# Fitting a minibinder to an Oligoflexus response regulator

How does a small protein hold on to an oily patch with charges around its rim? This site on a response regulator from Oligoflexus offers leucine, isoleucine and phenylalanine side chains, mostly on helices, bordered by acidic residues, an arginine and a loop tyrosine. A binder has to cover the greasy part without stranding the polar groups beside it.

Target sequence: MVTPNKNQGMVHEPKTHAPHADGTQQGPKILLIDDDPVFIAVMKRWAMMEKVQLESYVSLDEMGFIGLFSNYDVAILDYDLGYTTGIEIARCTDALLHHMPIVIVSAKDRSQECADAPTCVKAVLQKSKGYSHILNVATNLCRSNSENRLRELRRMVN

Starting binder, 66 residues: LAELQRKAAEALREYPDAPEAEFRRRVEERWPGDPLFYPIVLLYKMARATGGLSLDEKIEKHVFPQ

The predicted pose of the binder on its target:
């Protein structure tokens, strides 16, 4: 569970005008792992338009195992990642109690392969649904958590 | 994480050439019901996928990037 007050390396857009925000873009931080460079490029363009942070990697090897446990608000994982799959990565993070929401995307229908996915897998989408839809699903998972956390903080401050 | 590195390295040294299905079976037999099962298998697959170095060296690199 991400704590509601993570000000040390992160700037969030405060509804209460917190004056010591350091000016870093505050928005959901999204992990993307997909070996298709066109998919990555288009997703980066949509993320820029939506003002969300997208960190993308073409493989788990490029990111490194430890990178899975960085402070991402949500991950978008391709199902087909060569020697592994997005669901196998999800089972790993779930087993290590890393509570990052995961959206699995795939070119093929992988709903059967993901039927027993851990609860951290919040959606399984085909890429044919479109880049905008995929990003909206991921950001909605982030925004719902952020709004609840901000609502609680505002109640405490005021 | 130290326990994960230890178990992954132990399993990799013991079953260095096992196909994935056999590796999964051996890990489950060795540590039945261990919550680290999926992380161990993932590290094994990462280590096997990267060529050129010994599997032991790859486990260290992937667990503790240098």
């Amino acid at each position: 569970m991400v704590t509601p007050n993570k000000n040390q390396g992160m700037v969030h857009e405060p509804k209460t005008h917190a004056p010591h925000a350091d000016g870093t873009q505050q928005g959901p931080k999204i992990l993307l792992i997909d070996d298709d460079p066109v998919f990555i490029a288009v997703m980066k363009r949509w993320a820029m338009m939506e003002k969300v942070q997208l960190e993308s990697y073409v493989s788990l090897d490029e990111m490194g195992f430890i990178g899975l446990f960085s402070n991402y608000d949500v991950a978008i994982l391709d199902y087909d990642l060569g020697y592994t799959t997005g669901i196998e990565i999800a089972r790993c993070t779930d087993a290590l109690l890393h509570h990052m929401p995961i959206v699995i995307v795939s070119a093929k229908d992988r709903s059967q392969e993901c039927a027993d996915a851990p609860t951290c897998v919040k959606a399984v989408l085909q890429k044919s649904k479109g880049y905008s839809h995929i990003l909206n699903v991921a950001t909605n998972l982030c925004r719902s958590n952020s709004e609840n956390r901000l609502r609680e903080l505002r109640r405490m401050v005021n | 994480l130290a326990e994960l590195q230890r178990k992954a390295a132990e399993a990799l040294r013991e079953y260095p050439d096992a196909p994935e299905a056999e590796f999964r079976r051996r890990v489950e037999e060795r540590w039945p019901g261990d919550p680290l099962f999926y992380p161990i298998v993932l590290l094994y697959k990462m280590a096997r996928a990267t060529g050129g170095l010994s599997l032991d060296e790859k486990i260290e690199k992937h667990v503790f990037p240098q």

At the start, the binder's third helix makes most of the contact. Its P39, L42, L43 and M46 lie across a hydrophobic surface that includes the target's L60, F65, C92 and L96, while its R24 and K45 pair with the target's E88. Each step makes a change to the working design, meaning the best one so far, and is compared with it. All structures and outcomes here are computed predictions, and none has been tested at the bench.

1. The binder's P39, in the third helix, rests against the target's C92, A95 and L96. With P39I, the design scores below the starting one. Isoleucine reaches F65 and gives up A95, while the binder's L4 and M46 lose F65 and its L42 loses I89. The bulkier, branched side chain probably unsettles its neighbors' packing.

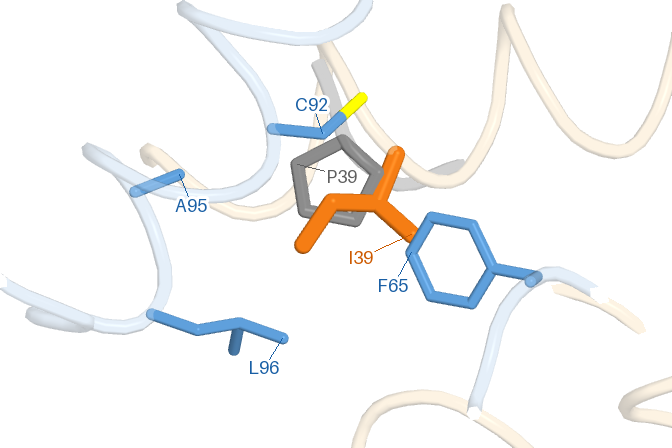
P39I beside the target's F65, C92, A95 and L96, with the old side chain gray, the new one orange and target residues blue. In every panel, a dashed line is a polar contact in that particular model; the text goes by what most predictions agree on, which may be fewer bonds.

2. L43Y replaces a third-helix leucine that leans on the target's F65. The result scores below the working design. Tyrosine finds no lasting contact with the target, which suggests that its long, polar-tipped ring cannot settle where the leucine sits.

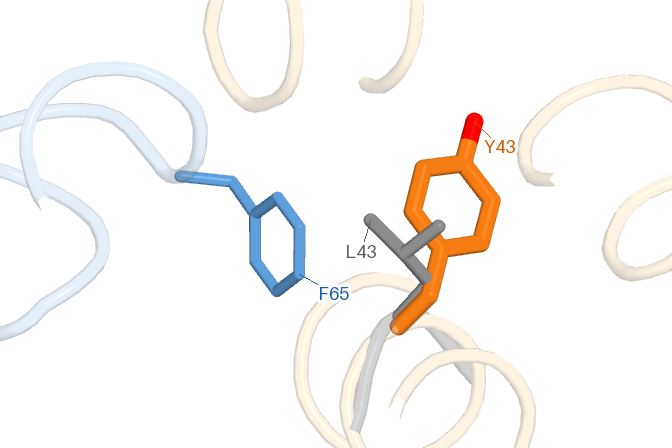
L43Y and the target's F65.

3. The binder's K45 lies along the target's Y83, hydrogen bonds to its backbone and forms a salt bridge with E88. K45H scores below the working design. Histidine keeps the hold on Y83 and adds T84, but the salt bridge disappears. Shorter and usually neutral, it is likely a weaker partner for the glutamate.

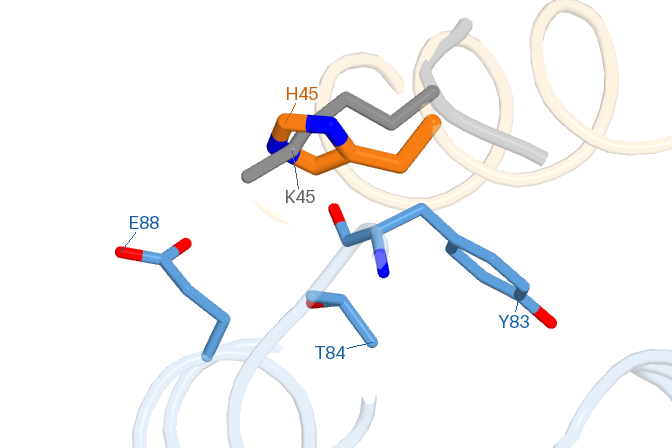
K45H with the target's Y83, T84 and E88.

4. Y38Q changes a third-helix tyrosine that lies against the target's R91. It scores above the working design and takes its place. Glutamine touches the same arginine, so the contacts offer no clear explanation, although a polar side chain is plausible beside a charged one.

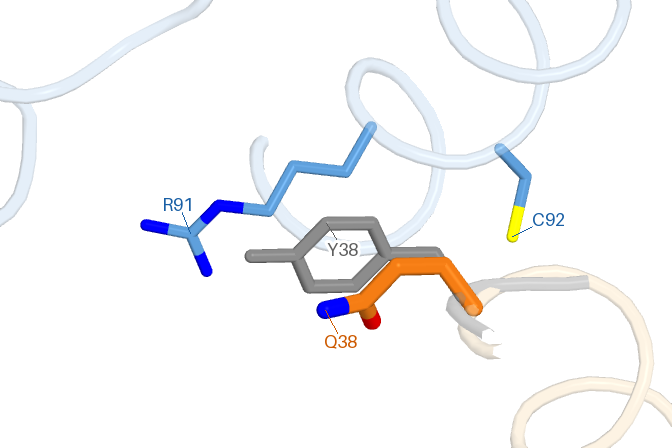
Y38Q near the target's R91 and C92.

5. Further along that helix, M46 nestles against the target's L60, F65 and Y83. Making the change M46L puts the score far below the working design's. Leucine keeps L60 and Y83 but trades F65 for the acidic D61. Methionine's longer, unbranched chain may be what lets it reach the phenylalanine.

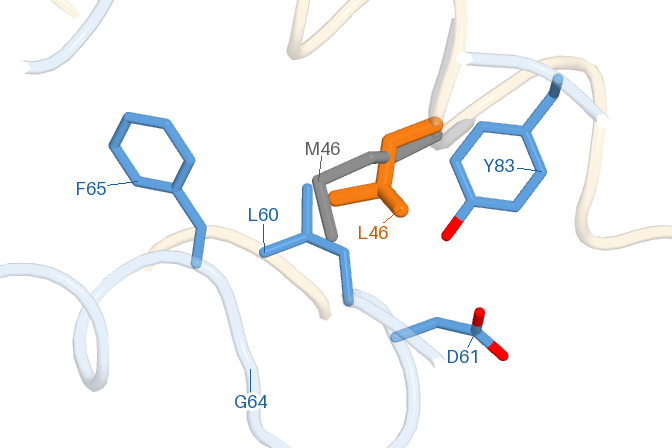
M46L among the target's L60, D61, G64, F65 and Y83.

6. P39I is tried again, now with Q38 next door and the proline still touching the target's C92, A95 and L96. This version scores far below the working design. Once more isoleucine exchanges A95 for F65, and the binder's L42 loses the target's I89. The repeat supports the idea that compact proline lets this helix sit snugly.

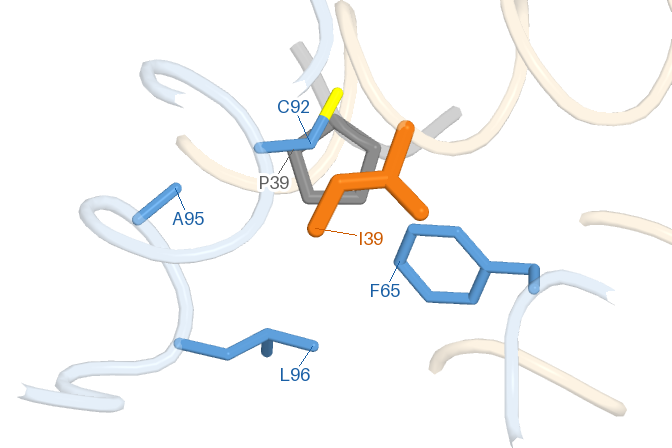
P39I in the Q38 background, with the target's F65, C92, A95 and L96.

7. M46V puts valine in place of the methionine that meets the target's L60, F65 and Y83. The design scores far below the working one. Like leucine, valine touches L60, D61 and Y83 and misses F65, so hydrophobic character alone seems insufficient here.

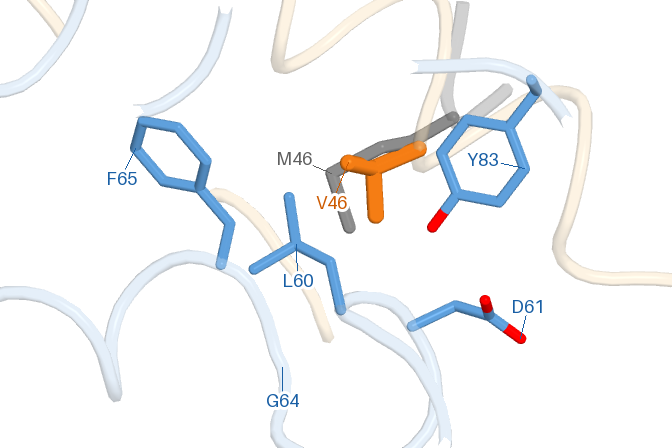
M46V with the target's L60, D61, F65 and Y83.

8. On the binder's first helix, L4 sits against the target's F65 and L96. Trimming it with L4A gives a score below the working design's. Alanine only grazes L96, and although the binder's L1 now reaches F65, that apparently does not make up for the lost hydrophobic bulk.

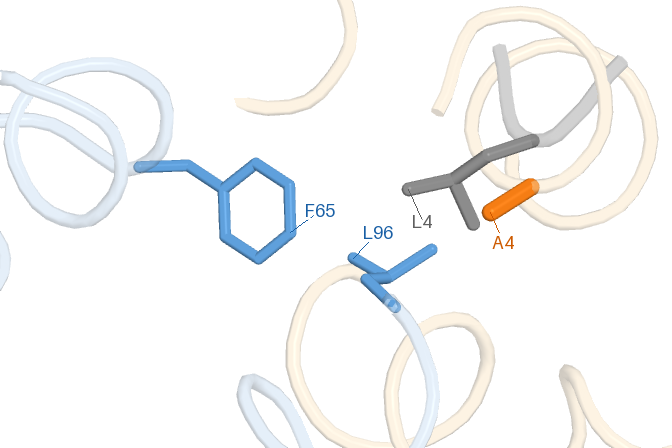
L4A beside the target's F65 and L96.

9. K45Q swaps out the lysine that engages the target's Y83 and E88. It scores far below the working design. Glutamine touches and hydrogen bonds to T84 instead, and the binder's tail shifts, with H62 gaining hydrogen bonds and P65 leaving the target's I66. Histidine lost E88 but kept Y83, so losing both may explain this larger drop.

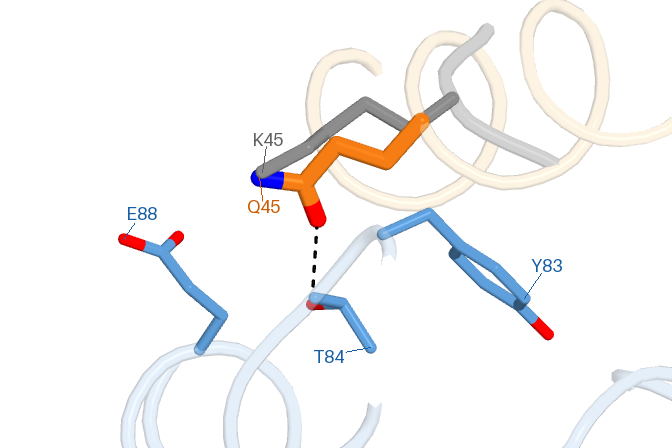
K45Q with the target's Y83, T84 and E88.

10. At the binder's N-terminus, L1 touches the target's I66. The L1M variant scores above the working design and is carried forward, along with Q38. Methionine keeps I66 and also reaches F69. Its long, flexible side chain probably extends the hydrophobic contact to a ring that leucine does not cover.

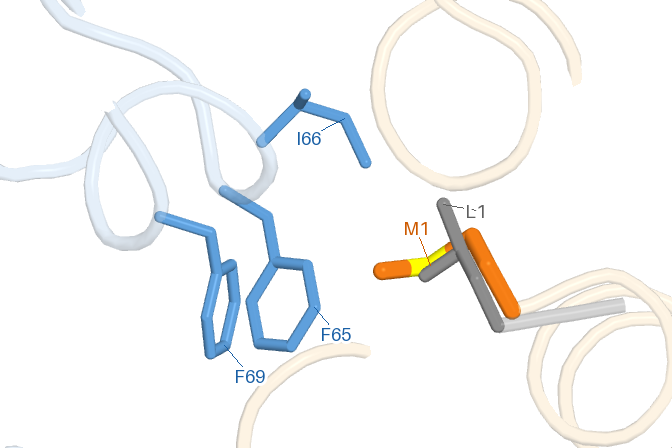
L1M near the target's F65, I66 and F69.

11. A21E adds a negative charge on the second helix, where the binder's alanine has no consistent contact with the target. The score is about level with that of the working design, which stays as it is. Glutamate finds no partner either, as might be expected away from the interface.

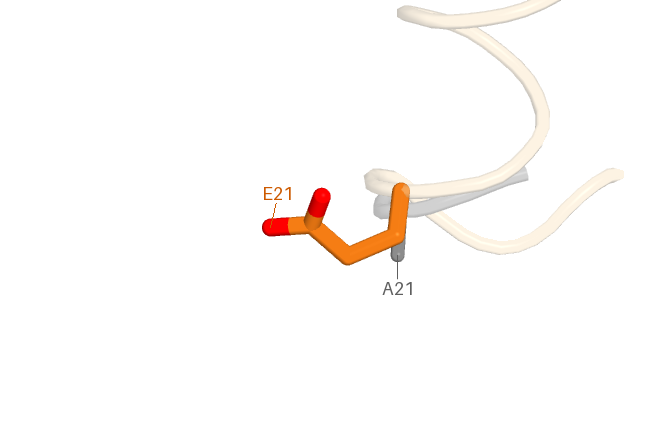
A21E, with no target residue near enough to be drawn.

12. In the loop after the third helix, the binder's T50 just brushes the target's D61. T50R scores below the working design. An arginine could in principle pair with that aspartate, but this one makes no persistent contact with the target. Placing an opposite charge nearby does not guarantee a salt bridge.

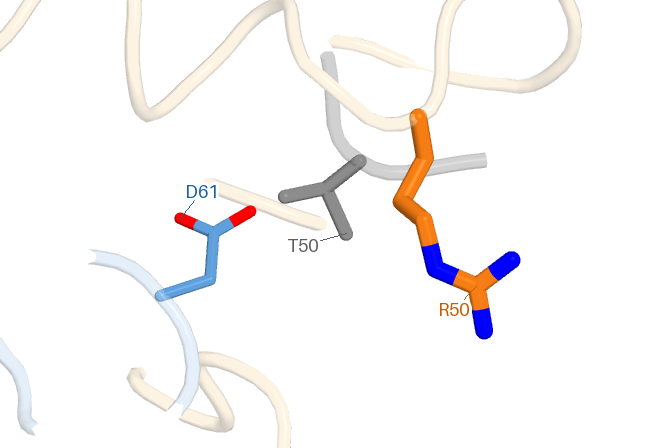
T50R and the target's D61.

13. Q38Y restores the original tyrosine, replacing a glutamine that now touches the target's C92. It scores above the working design and becomes the new one. The ring lies against R91 and A95, perhaps covering more surface than glutamine can. Step 4 favored the opposite swap, before M1 was present, so the preference may depend on context or reflect variability in the predictions.

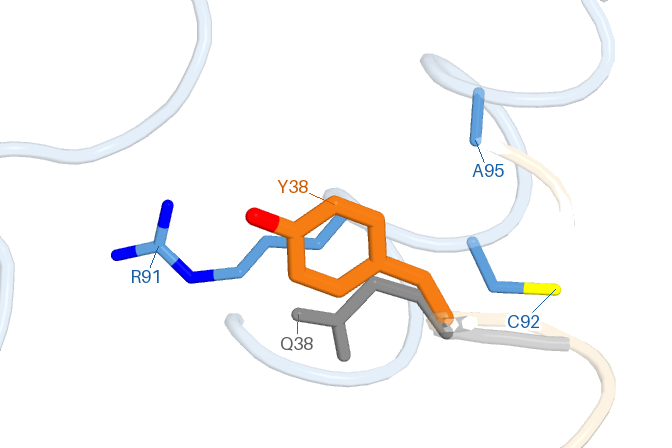
Q38Y with the target's R91, C92 and A95.

14. The binder's M46 now contacts the target's G64 as well as L60, F65 and Y83. With M46F, the score falls far below the working design's. Phenylalanine retains only L60 and Y83, and the binder's M1 and L4 lose I66 and F65 respectively. The rigid ring seems unable to follow methionine's path and may shift the whole binder.

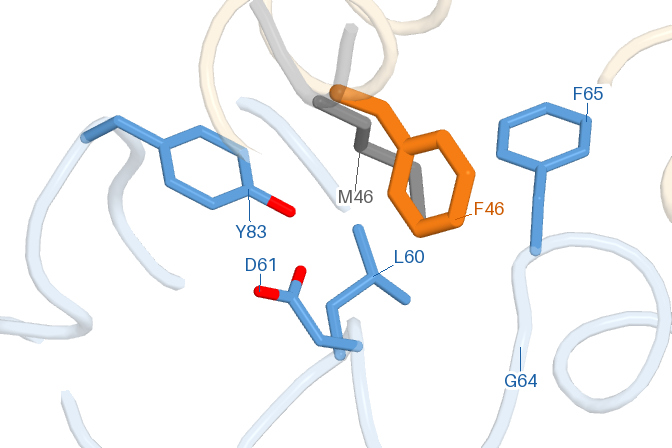
M46F among the target's L60, G64, F65 and Y83.

15. M46Q puts a polar side chain of similar length into that same nook between the target's L60, G64, F65 and Y83. This design scores far below the working one. Glutamine keeps L60 and Y83 and hydrogen bonds to D61 and Y83, but it leaves G64 and F65. Every replacement tried here misses F65, which points to that contact as the likely common cause.

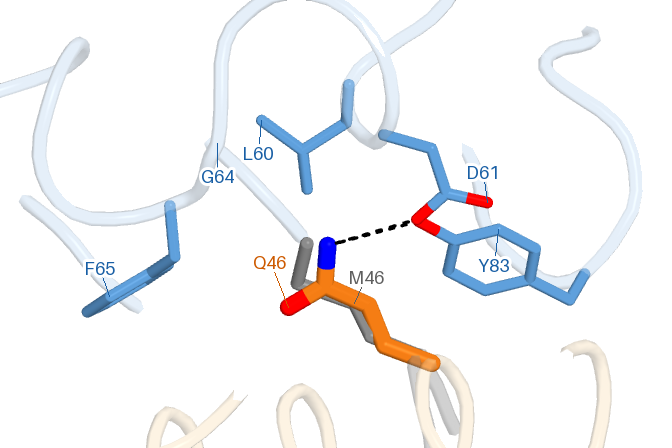
M46Q with the target's L60, D61, F65 and Y83.

16. Y38W enlarges the binder ring that rests on the target's R91 and A95. The outcome is a score far below the working design's. Tryptophan keeps only R91, while the binder's P39 moves from F65 toward A95. Since both glutamine and tyrosine are accommodated, the double ring may simply be too large.

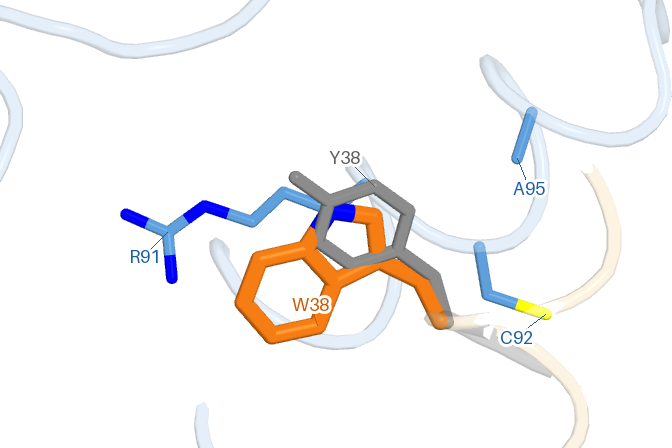
Y38W beside the target's R91, C92 and A95.

17. Early in the third helix, the binder's L36 makes only glancing contact with the target's L96. L36R scores roughly even with the working design and is not kept. Arginine skims L96 just as lightly, suggesting that this side chain contributes little to the interface.

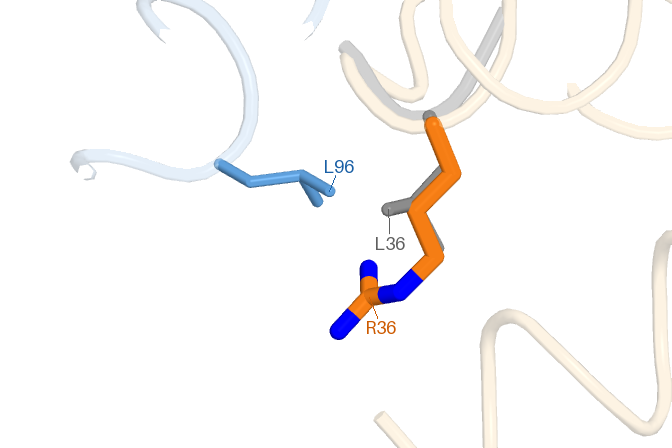
L36R and the target's L96.

The best design overall is the one from step 13. It scores far above the start, and its interface is predicted with confidence. Because position 38 has returned to tyrosine, L1M is the only difference between the two.

Final binder: MAELQRKAAEALREYPDAPEAEFRRRVEERWPGDPLFYPIVLLYKMARATGGLSLDEKIEKHVFPQ

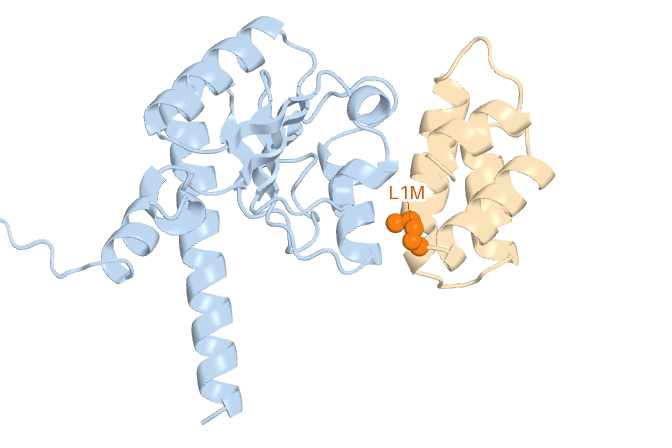
The final complex, with the target pale blue, the binder pale orange and the side chain that differs from the start shown as orange spheres.

For this target, the predictions favor a close-fitting hydrophobic cover centered on its F65, supplied by the binder's L4, P39, L42, L43 and M46. Position 46 prefers long, flexible, nonpolar methionine, position 39 compact proline, and positions 4 and 43 leucine. L42 touches the target's L60, F65, T84, I89 and C92, though its importance is untested because it is never changed. Methionine at position 1 extends the cover to the target's I66 and F69.

At the rim, the predictions favor lysine at binder position 45, where it can both hold the target's Y83 and join the binder's R24 in pairing with E88. Position 38 takes tyrosine in the final context, with glutamine a credible alternative, while positions 21 and 36 tolerate the charges tried. The changes to avoid are branched, aromatic or polar replacements for M46, loss of the charge at 45, trimming L4, extra bulk at 39 or 43, tryptophan at 38 and arginine at 50.